# Editing an antibody Fv against ThiS

The antibody covers a surface of the bacterial thiamine biosynthesis protein ThiS made of strands bearing leucine and isoleucine side chains, a neighbouring charged patch, and the glycine-rich C-terminal tail.

Target: METVSVNGNIIEWTEGMTVRDVLNVMKYTFKLLIVDVNGEHVKRDQYDTYKVPKNSEVNVIHLMSGG

Starting design: VH: QVQLPESGPRLVKPSETLSLTCSVSGEYSSSSVTAFTWIRQHPGKGLEWIGNIDEYGDTDYSPSLKTRLTISIDTSKNQFYLRLNSATAADTAVYYCARRDWKLNRVTNGVEETEVWGQGTTVTVSS VL: DIVMTQSPLSLPVTPGEPASISCRSSQSLLDSNGYYNLDWYLQKPGQSPQLLIYLASNRASGVPDRFSGSGSGTYFTLKISRVEAEDVGVYYCMQDSESPYTFGQGTKVEIK

Structure prediction before any mutation:
Amino acid sequence: METVSVNGNIIEWTEGMTVRDVLNVMKYTFKLLIVDVNGEHVKRDQYDTYKVPKNSEVNVIHLMSGG
Amino acid sequence: QVQLPESGPRLVKPSETLSLTCSVSGEYSSSSVTAFTWIRQHPGKGLEWIGNIDEYGDTDYSPSLKTRLTISIDTSKNQFYLRLNSATAADTAVYYCARRDWKLNRVTNGVEETEVWGQGTTVTVSS
Amino acid sequence: DIVMTQSPLSLPVTPGEPASISCRSSQSLLDSNGYYNLDWYLQKPGQSPQLLIYLASNRASGVPDRFSGSGSGTYFTLKISRVEAEDVGVYYCMQDSESPYTFGQGTKVEIK
């Protein structure tokens, strides 16, 4: 089974898996995030098109915007 | 240097709409995330969060103001806005806008935050 | 709503001495990232607020190292190791863990 690490949690990798797919699997529904894939910042307009390589390390930080 | 001057009418009649503009200077970064906040301070009182809007246009509003409140952004003009309908004397305050930026520091794996506030503008709601 | 309670509300200080302000929240400020979403602000007389500390313990850019934040759960402290005359003003804690985001009532620091 090929995998992706998301905040240290191992999930199954599937061919064509996007950042959006990763967020959906993790059930991350937060409005504002920092998403990093193997050291690269991924903006929200890329979530649906950025393909996550197998064996990637993904870091997701939930941002609180209260000021 | 980031600056956030607030502007708009300083006197608002009861029942009318309080409208403010925050003009944002400084550049957005592809390596950071940005959001904007409105805060107010009633005469002689502490700070009250009004609401915020992120760079993608998503908003979060104080429940006490939500039914009267609209926050919006025009990225082509580098401005974001506060609209508070049906103003009352209770809305008299100094209104501040603020910009927050978040960045992942890859050396520490920590979040770096910066925040800049405008100078504030006094709005008086009175007949 | 998370209630933020500061103590003391008034803090007369002598320059050169340490000062400490506490902030207690009505529930834990721990987020899903493992951070405590607690900020400290200073509003100097006649000025807008400025961020001093974010995520409970991180000094904002340009903030002198005499300021430090600490705490966890529901109890947080801002310390000034050696107060200077320019440190006068009202200090606020603020949580941005859960909307609506809320401030403490403020601590007025003034030279005695």

Structures and outcomes alike are computed rather than measured, with each effect reflecting how a predicted interface is rated. Numbering runs sequentially along each chain, not by an antibody scheme. Each variant is compared with the parent sequence, meaning the best design so far, and only improvements are carried forward.

## Light-chain S97F

Q: What does phenylalanine do in place of this CDR-L3 serine?

A: Predicted binding is essentially unchanged. The serine only grazes target M64, whereas the ring packs against it, but this nonpolar contact brings no evident benefit.

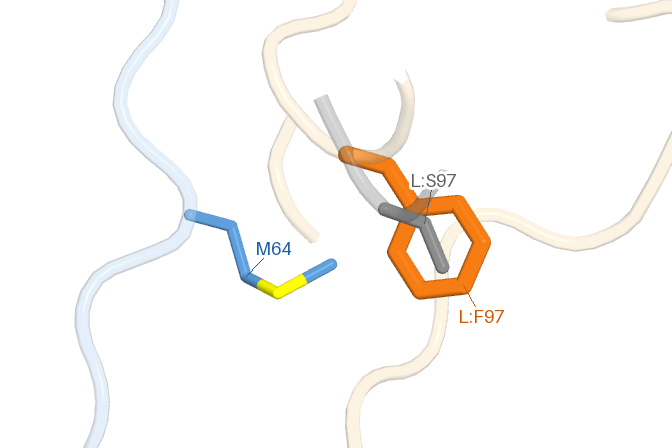
Light-chain S97F beside target M64, with the old side chain in gray, the new one in orange and the target in blue. Here and below, any dashes link polar atoms that lie close in one sampled model; the text counts only contacts that most of the models share.

## Light-chain D31N

Q: What follows when this CDR-L1 aspartate becomes a neutral amide?

A: The variant outperforms the parent sequence in silico, and the edit is kept. Aspartate has no steady target contact, while asparagine rests on target H62 and hydrogen-bonds to its backbone, plausibly because an amide can donate a hydrogen bond. The pose also shifts, with heavy-chain D54 leaving target L32 for a salt bridge with target R44, so the benefit may not be purely local.

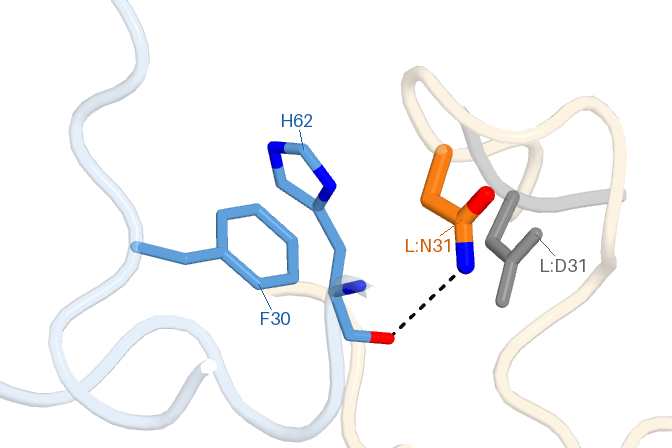
Light-chain D31N with target F30 and H62.

## Heavy-chain K103I

Q: How does isoleucine compare with lysine at this CDR-H3 position?

A: Predicted binding is reduced. Lysine brushes target I34, and isoleucine finds no lasting contact. Neighbouring heavy-chain L104 loses its packing on target D36, which suggests that the branched side chain disturbs the loop.

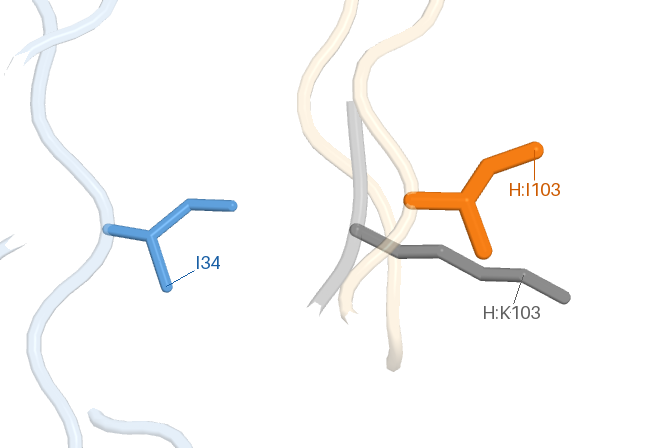
Heavy-chain K103I with target I34.

## Light-chain N37L

Q: What happens when this CDR-L1 asparagine becomes a similarly sized, nonpolar leucine?

A: The variant is expected to be a stronger binder and becomes the parent sequence. A hydrogen bond to the backbone of target L63 gives way to glancing contact with target H62 and L63. The gain may arise elsewhere: heavy-chain V33 now packs on target I34, light-chain Y35 meets target I61, and light-chain S32 hydrogen-bonds to target H62.

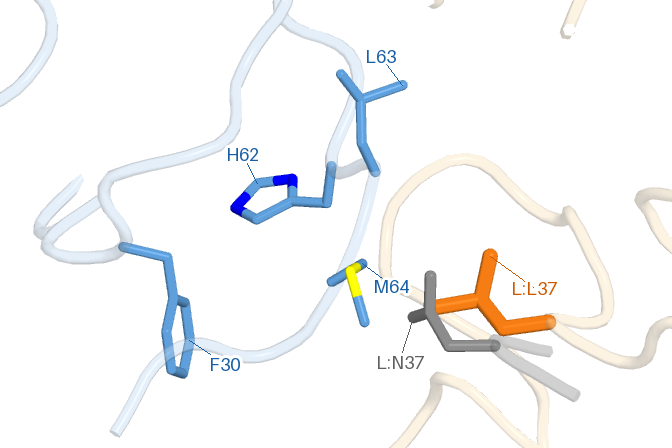
Light-chain N37L among target F30, H62, L63 and M64.

## Heavy-chain S30N

Q: Does exchanging this CDR-H1 serine for asparagine matter?

A: The variant performs about as well as the parent sequence in silico, so serine stays. Both polar side chains merely skim target H41 and K43.

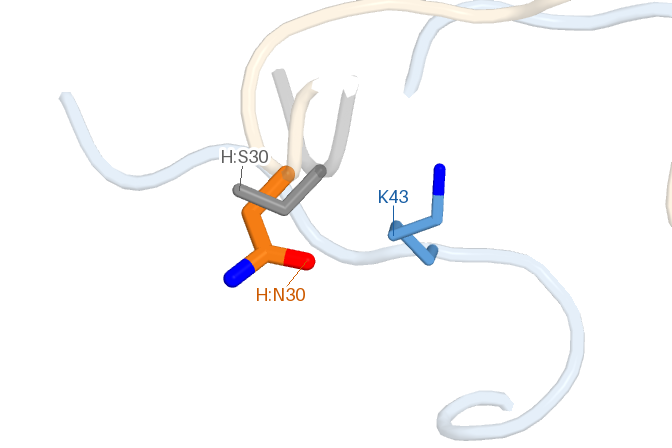
Heavy-chain S30N near target K43.

## Heavy-chain T34S

Q: What is the effect of removing a methyl group from this CDR-H1 threonine?

A: Predicted binding is greatly reduced. Threonine has no stable target contact and serine scarcely reaches target L32, so the contacts do not explain the loss. Threonine may help hold the loop's shape.

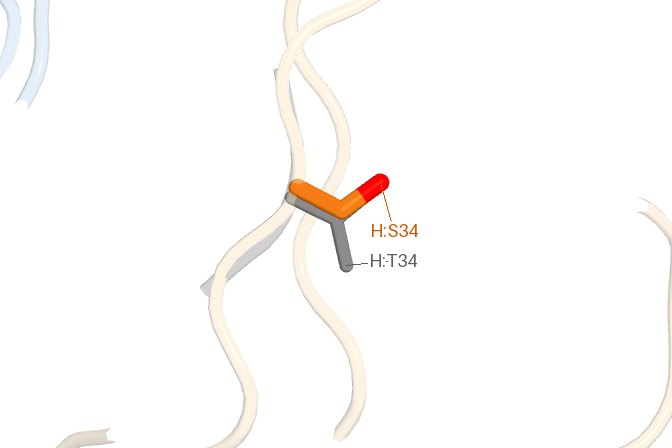
Heavy-chain T34S, with no target residue close enough to draw.

## Heavy-chain S32G

Q: How does the design fare with glycine replacing this CDR-H1 serine?

A: It underperforms in silico. The serine's backbone hydrogen bond to target K43 disappears, leaving faint contact with target H41 and K43. Glycine's extra flexibility may make that backbone geometry harder to hold.

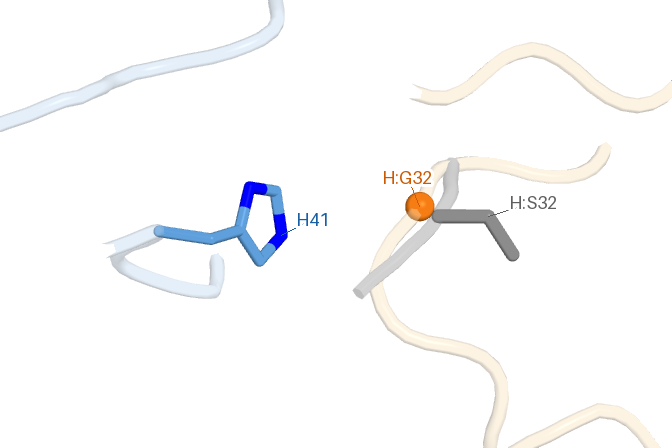
Heavy-chain S32G near target H41.

## Heavy-chain V33W

Q: What comes of enlarging this CDR-H1 valine to tryptophan?

A: The variant is expected to be a much weaker binder. Valine sits against target I34 and L63, while tryptophan lies on target L32 and M64. Nearby backbone hydrogen bonds to target K43 rearrange, suggesting that the ring is too bulky for the valine's hydrophobic niche.

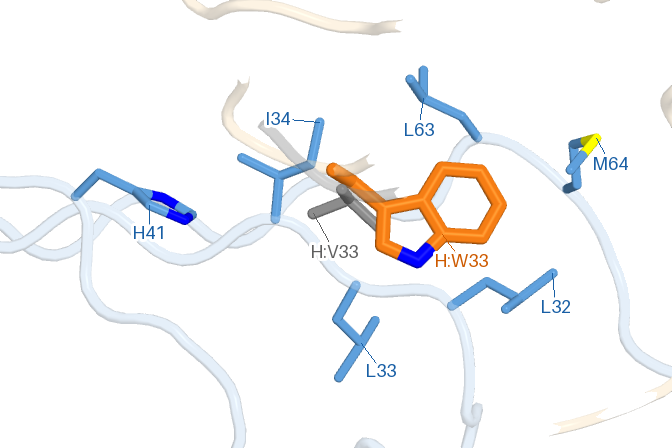
Heavy-chain V33W among target residues including L32, I34, L63 and M64.

## Light-chain S32V

Q: What does valine do in place of this CDR-L1 serine?

A: Predicted binding is improved, and the edit is carried forward. A hydrogen bond to target H62 is replaced by packing on the same residue, and light-chain L37 settles against target L63. A nonpolar contact with the histidine may be worth more here than a hydrogen bond that competes with water.

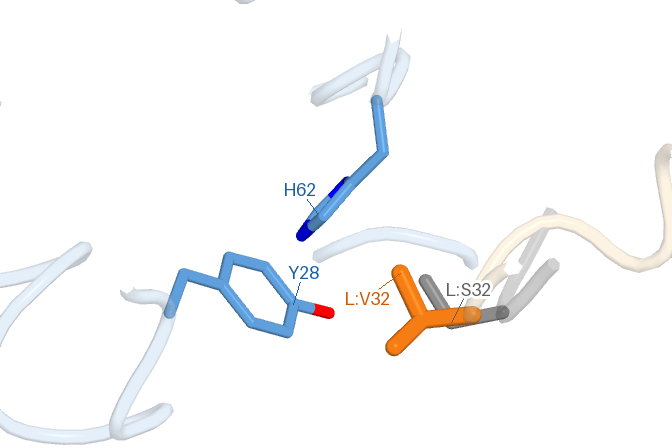
Light-chain S32V with target Y28 and H62.

## Heavy-chain F36Y

Q: What follows from adding a hydroxyl to this CDR-H1 phenylalanine?

A: The variant underperforms the parent sequence in silico. Neither ring has a steady target contact, so the effect is probably indirect. Among other rearrangements, heavy-chain E55 loses its salt bridge and heavy-chain S29 its backbone hydrogen bond, both with target K43.

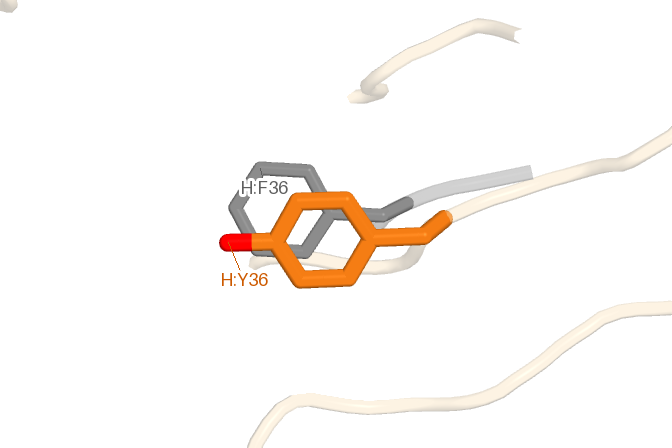
Heavy-chain F36Y, with no target residue within drawing range.

## Heavy-chain S29D

Q: How does a negative charge fare at this CDR-H1 position?

A: A weaker binder is expected. Serine makes a backbone hydrogen bond to target K43, whereas aspartate holds no consistent contact. Placing an acid near a lysine does not ensure a salt bridge.

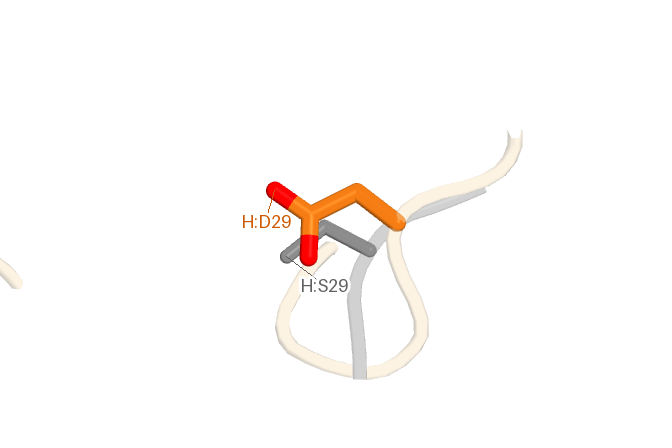
Heavy-chain S29D, with no target residue near enough to show.

## Heavy-chain R106S

Q: What happens when this CDR-H3 arginine is shortened to serine?

A: Predicted binding stays about level, and arginine remains in the parent sequence. Serine gives up a salt bridge with target D36, along with packing and a hydrogen bond at target G39. These contacts apparently add little net benefit, perhaps because they are exposed to solvent.

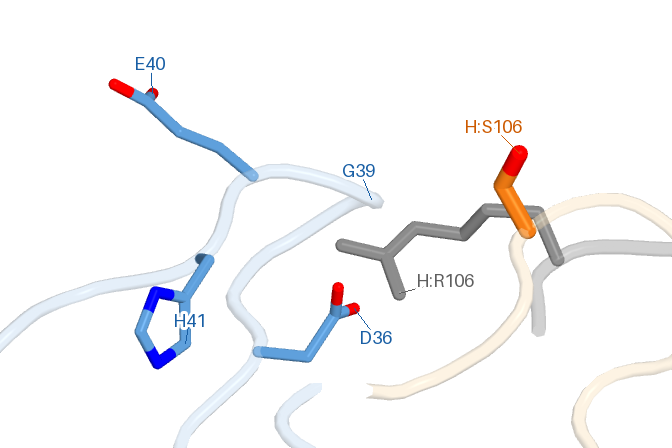
Heavy-chain R106S with target D36, G39, E40 and H41.

## Heavy-chain S31I

Q: How does isoleucine compare with this CDR-H1 serine?

A: Predicted binding is reduced. A marginal contact with target H41 becomes an equally marginal one with target K43. Although other packing appears, heavy-chain V33 comes away from target L32 and I34, which may account for the loss.

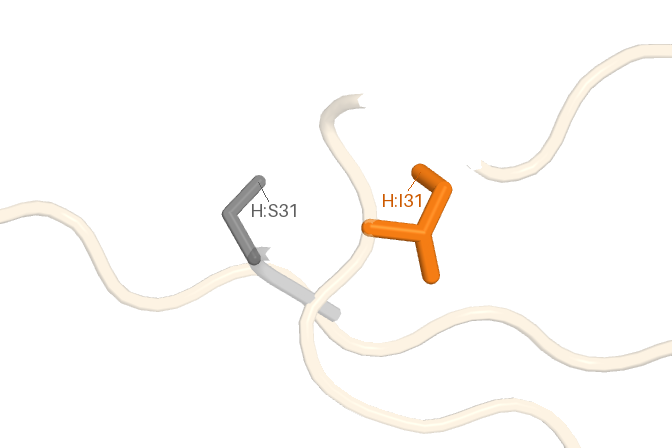
Heavy-chain S31I, with the old binder laid onto the new pose and no target residue close enough to draw.

## Heavy-chain D54Q

Q: What is the effect of a longer, neutral glutamine replacing this CDR-H2 aspartate?

A: The variant underperforms by a wide margin in silico. The salt bridge with target R44 is exchanged for packing on target L32, and heavy-chain D60 and W102 lose contacts with the target's tail. Charge pairing appears to matter at this site.

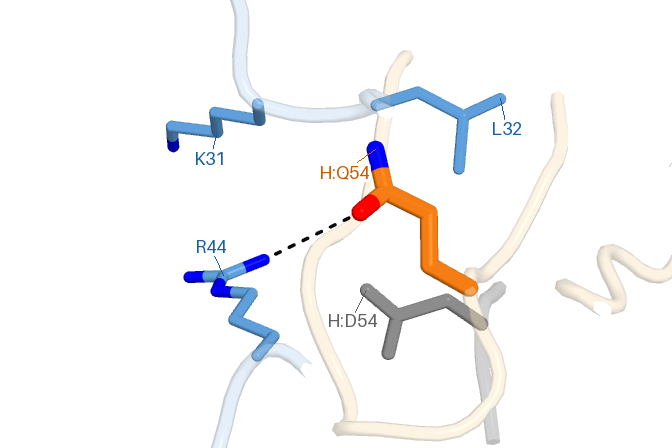
Heavy-chain D54Q with target K31, L32 and R44.

## Heavy-chain L104Y / light-chain Y35R/S97F

Q: What do tyrosine in CDR-H3, arginine in CDR-L1 and phenylalanine in CDR-L3 do together?

A: Predicted binding is improved, and all three edits are kept. Where leucine packs only on target D36, heavy-chain Y104 spreads across target I34, D36, N59 and I61, a mixed surface that plausibly suits a ring with a polar tip. Light-chain R35 retains little of the former tyrosine's packing on target I61.

Light-chain F97 trades the serine's faint contacts with target F30 and S65 for packing and a backbone-to-backbone hydrogen bond at target G66. That edit alone makes little difference in the starting design, and the others are not tried separately, so no single edit can take the credit.

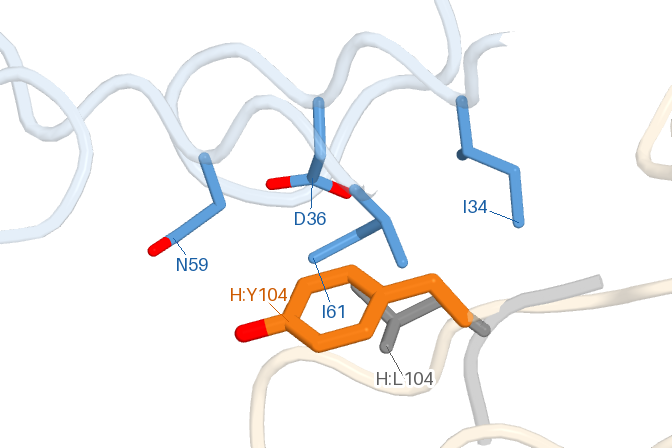
Heavy-chain L104Y with target I34, D36, N59 and I61.

## The final design

The best design combines heavy-chain L104Y with light-chain D31N/S32V/Y35R/N37L/S97F. It is expected to be a far stronger binder than the starting design, and its interface is predicted with confidence.

Final sequence: VH: QVQLPESGPRLVKPSETLSLTCSVSGEYSSSSVTAFTWIRQHPGKGLEWIGNIDEYGDTDYSPSLKTRLTISIDTSKNQFYLRLNSATAADTAVYYCARRDWKYNRVTNGVEETEVWGQGTTVTVSS VL: DIVMTQSPLSLPVTPGEPASISCRSSQSLLNVNGRYLLDWYLQKPGQSPQLLIYLASNRASGVPDRFSGSGSGTYFTLKISRVEAEDVGVYYCMQDFESPYTFGQGTKVEIK

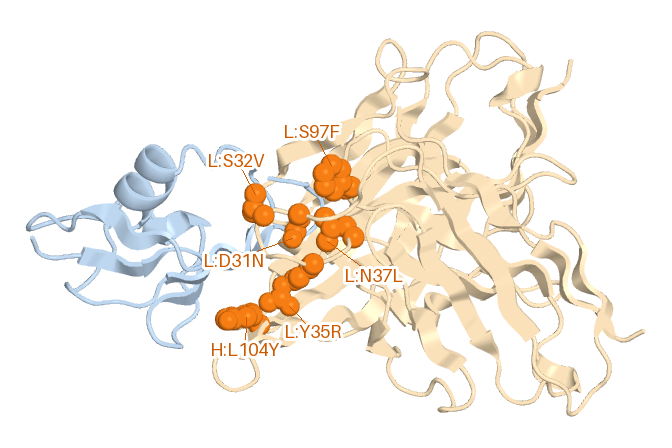
The whole final complex, with the target in pale blue, the binder in pale orange and side chains that differ from the start as orange spheres.

## What ThiS wants from a binder

On the target's hydrophobic patch around L32, I34, I61 and L63, the predictions favor a compact side chain at heavy-chain V33, accompanied in the best design by aromatic heavy-chain W102 and Y104. The target's basic K31, K43 and R44 pair with acidic heavy-chain D54, E55 and D58, of which only D54 is probed directly.

Along target H62 and the tail, the predictions favor a neutral amide at light-chain position 31 and aliphatic side chains at light-chain positions 32 and 37. Light-chain N33, D96, F97 and Y101 add hydrogen bonds to the target's backbone.

The predictions argue against bulk at heavy-chain position 33, glutamine in place of heavy-chain D54 and isoleucine in place of heavy-chain K103. They also favor leaving CDR-H1 as it is: only heavy-chain S30N is tolerated among the edits tried there, and even residues with no steady target contact can be costly to change.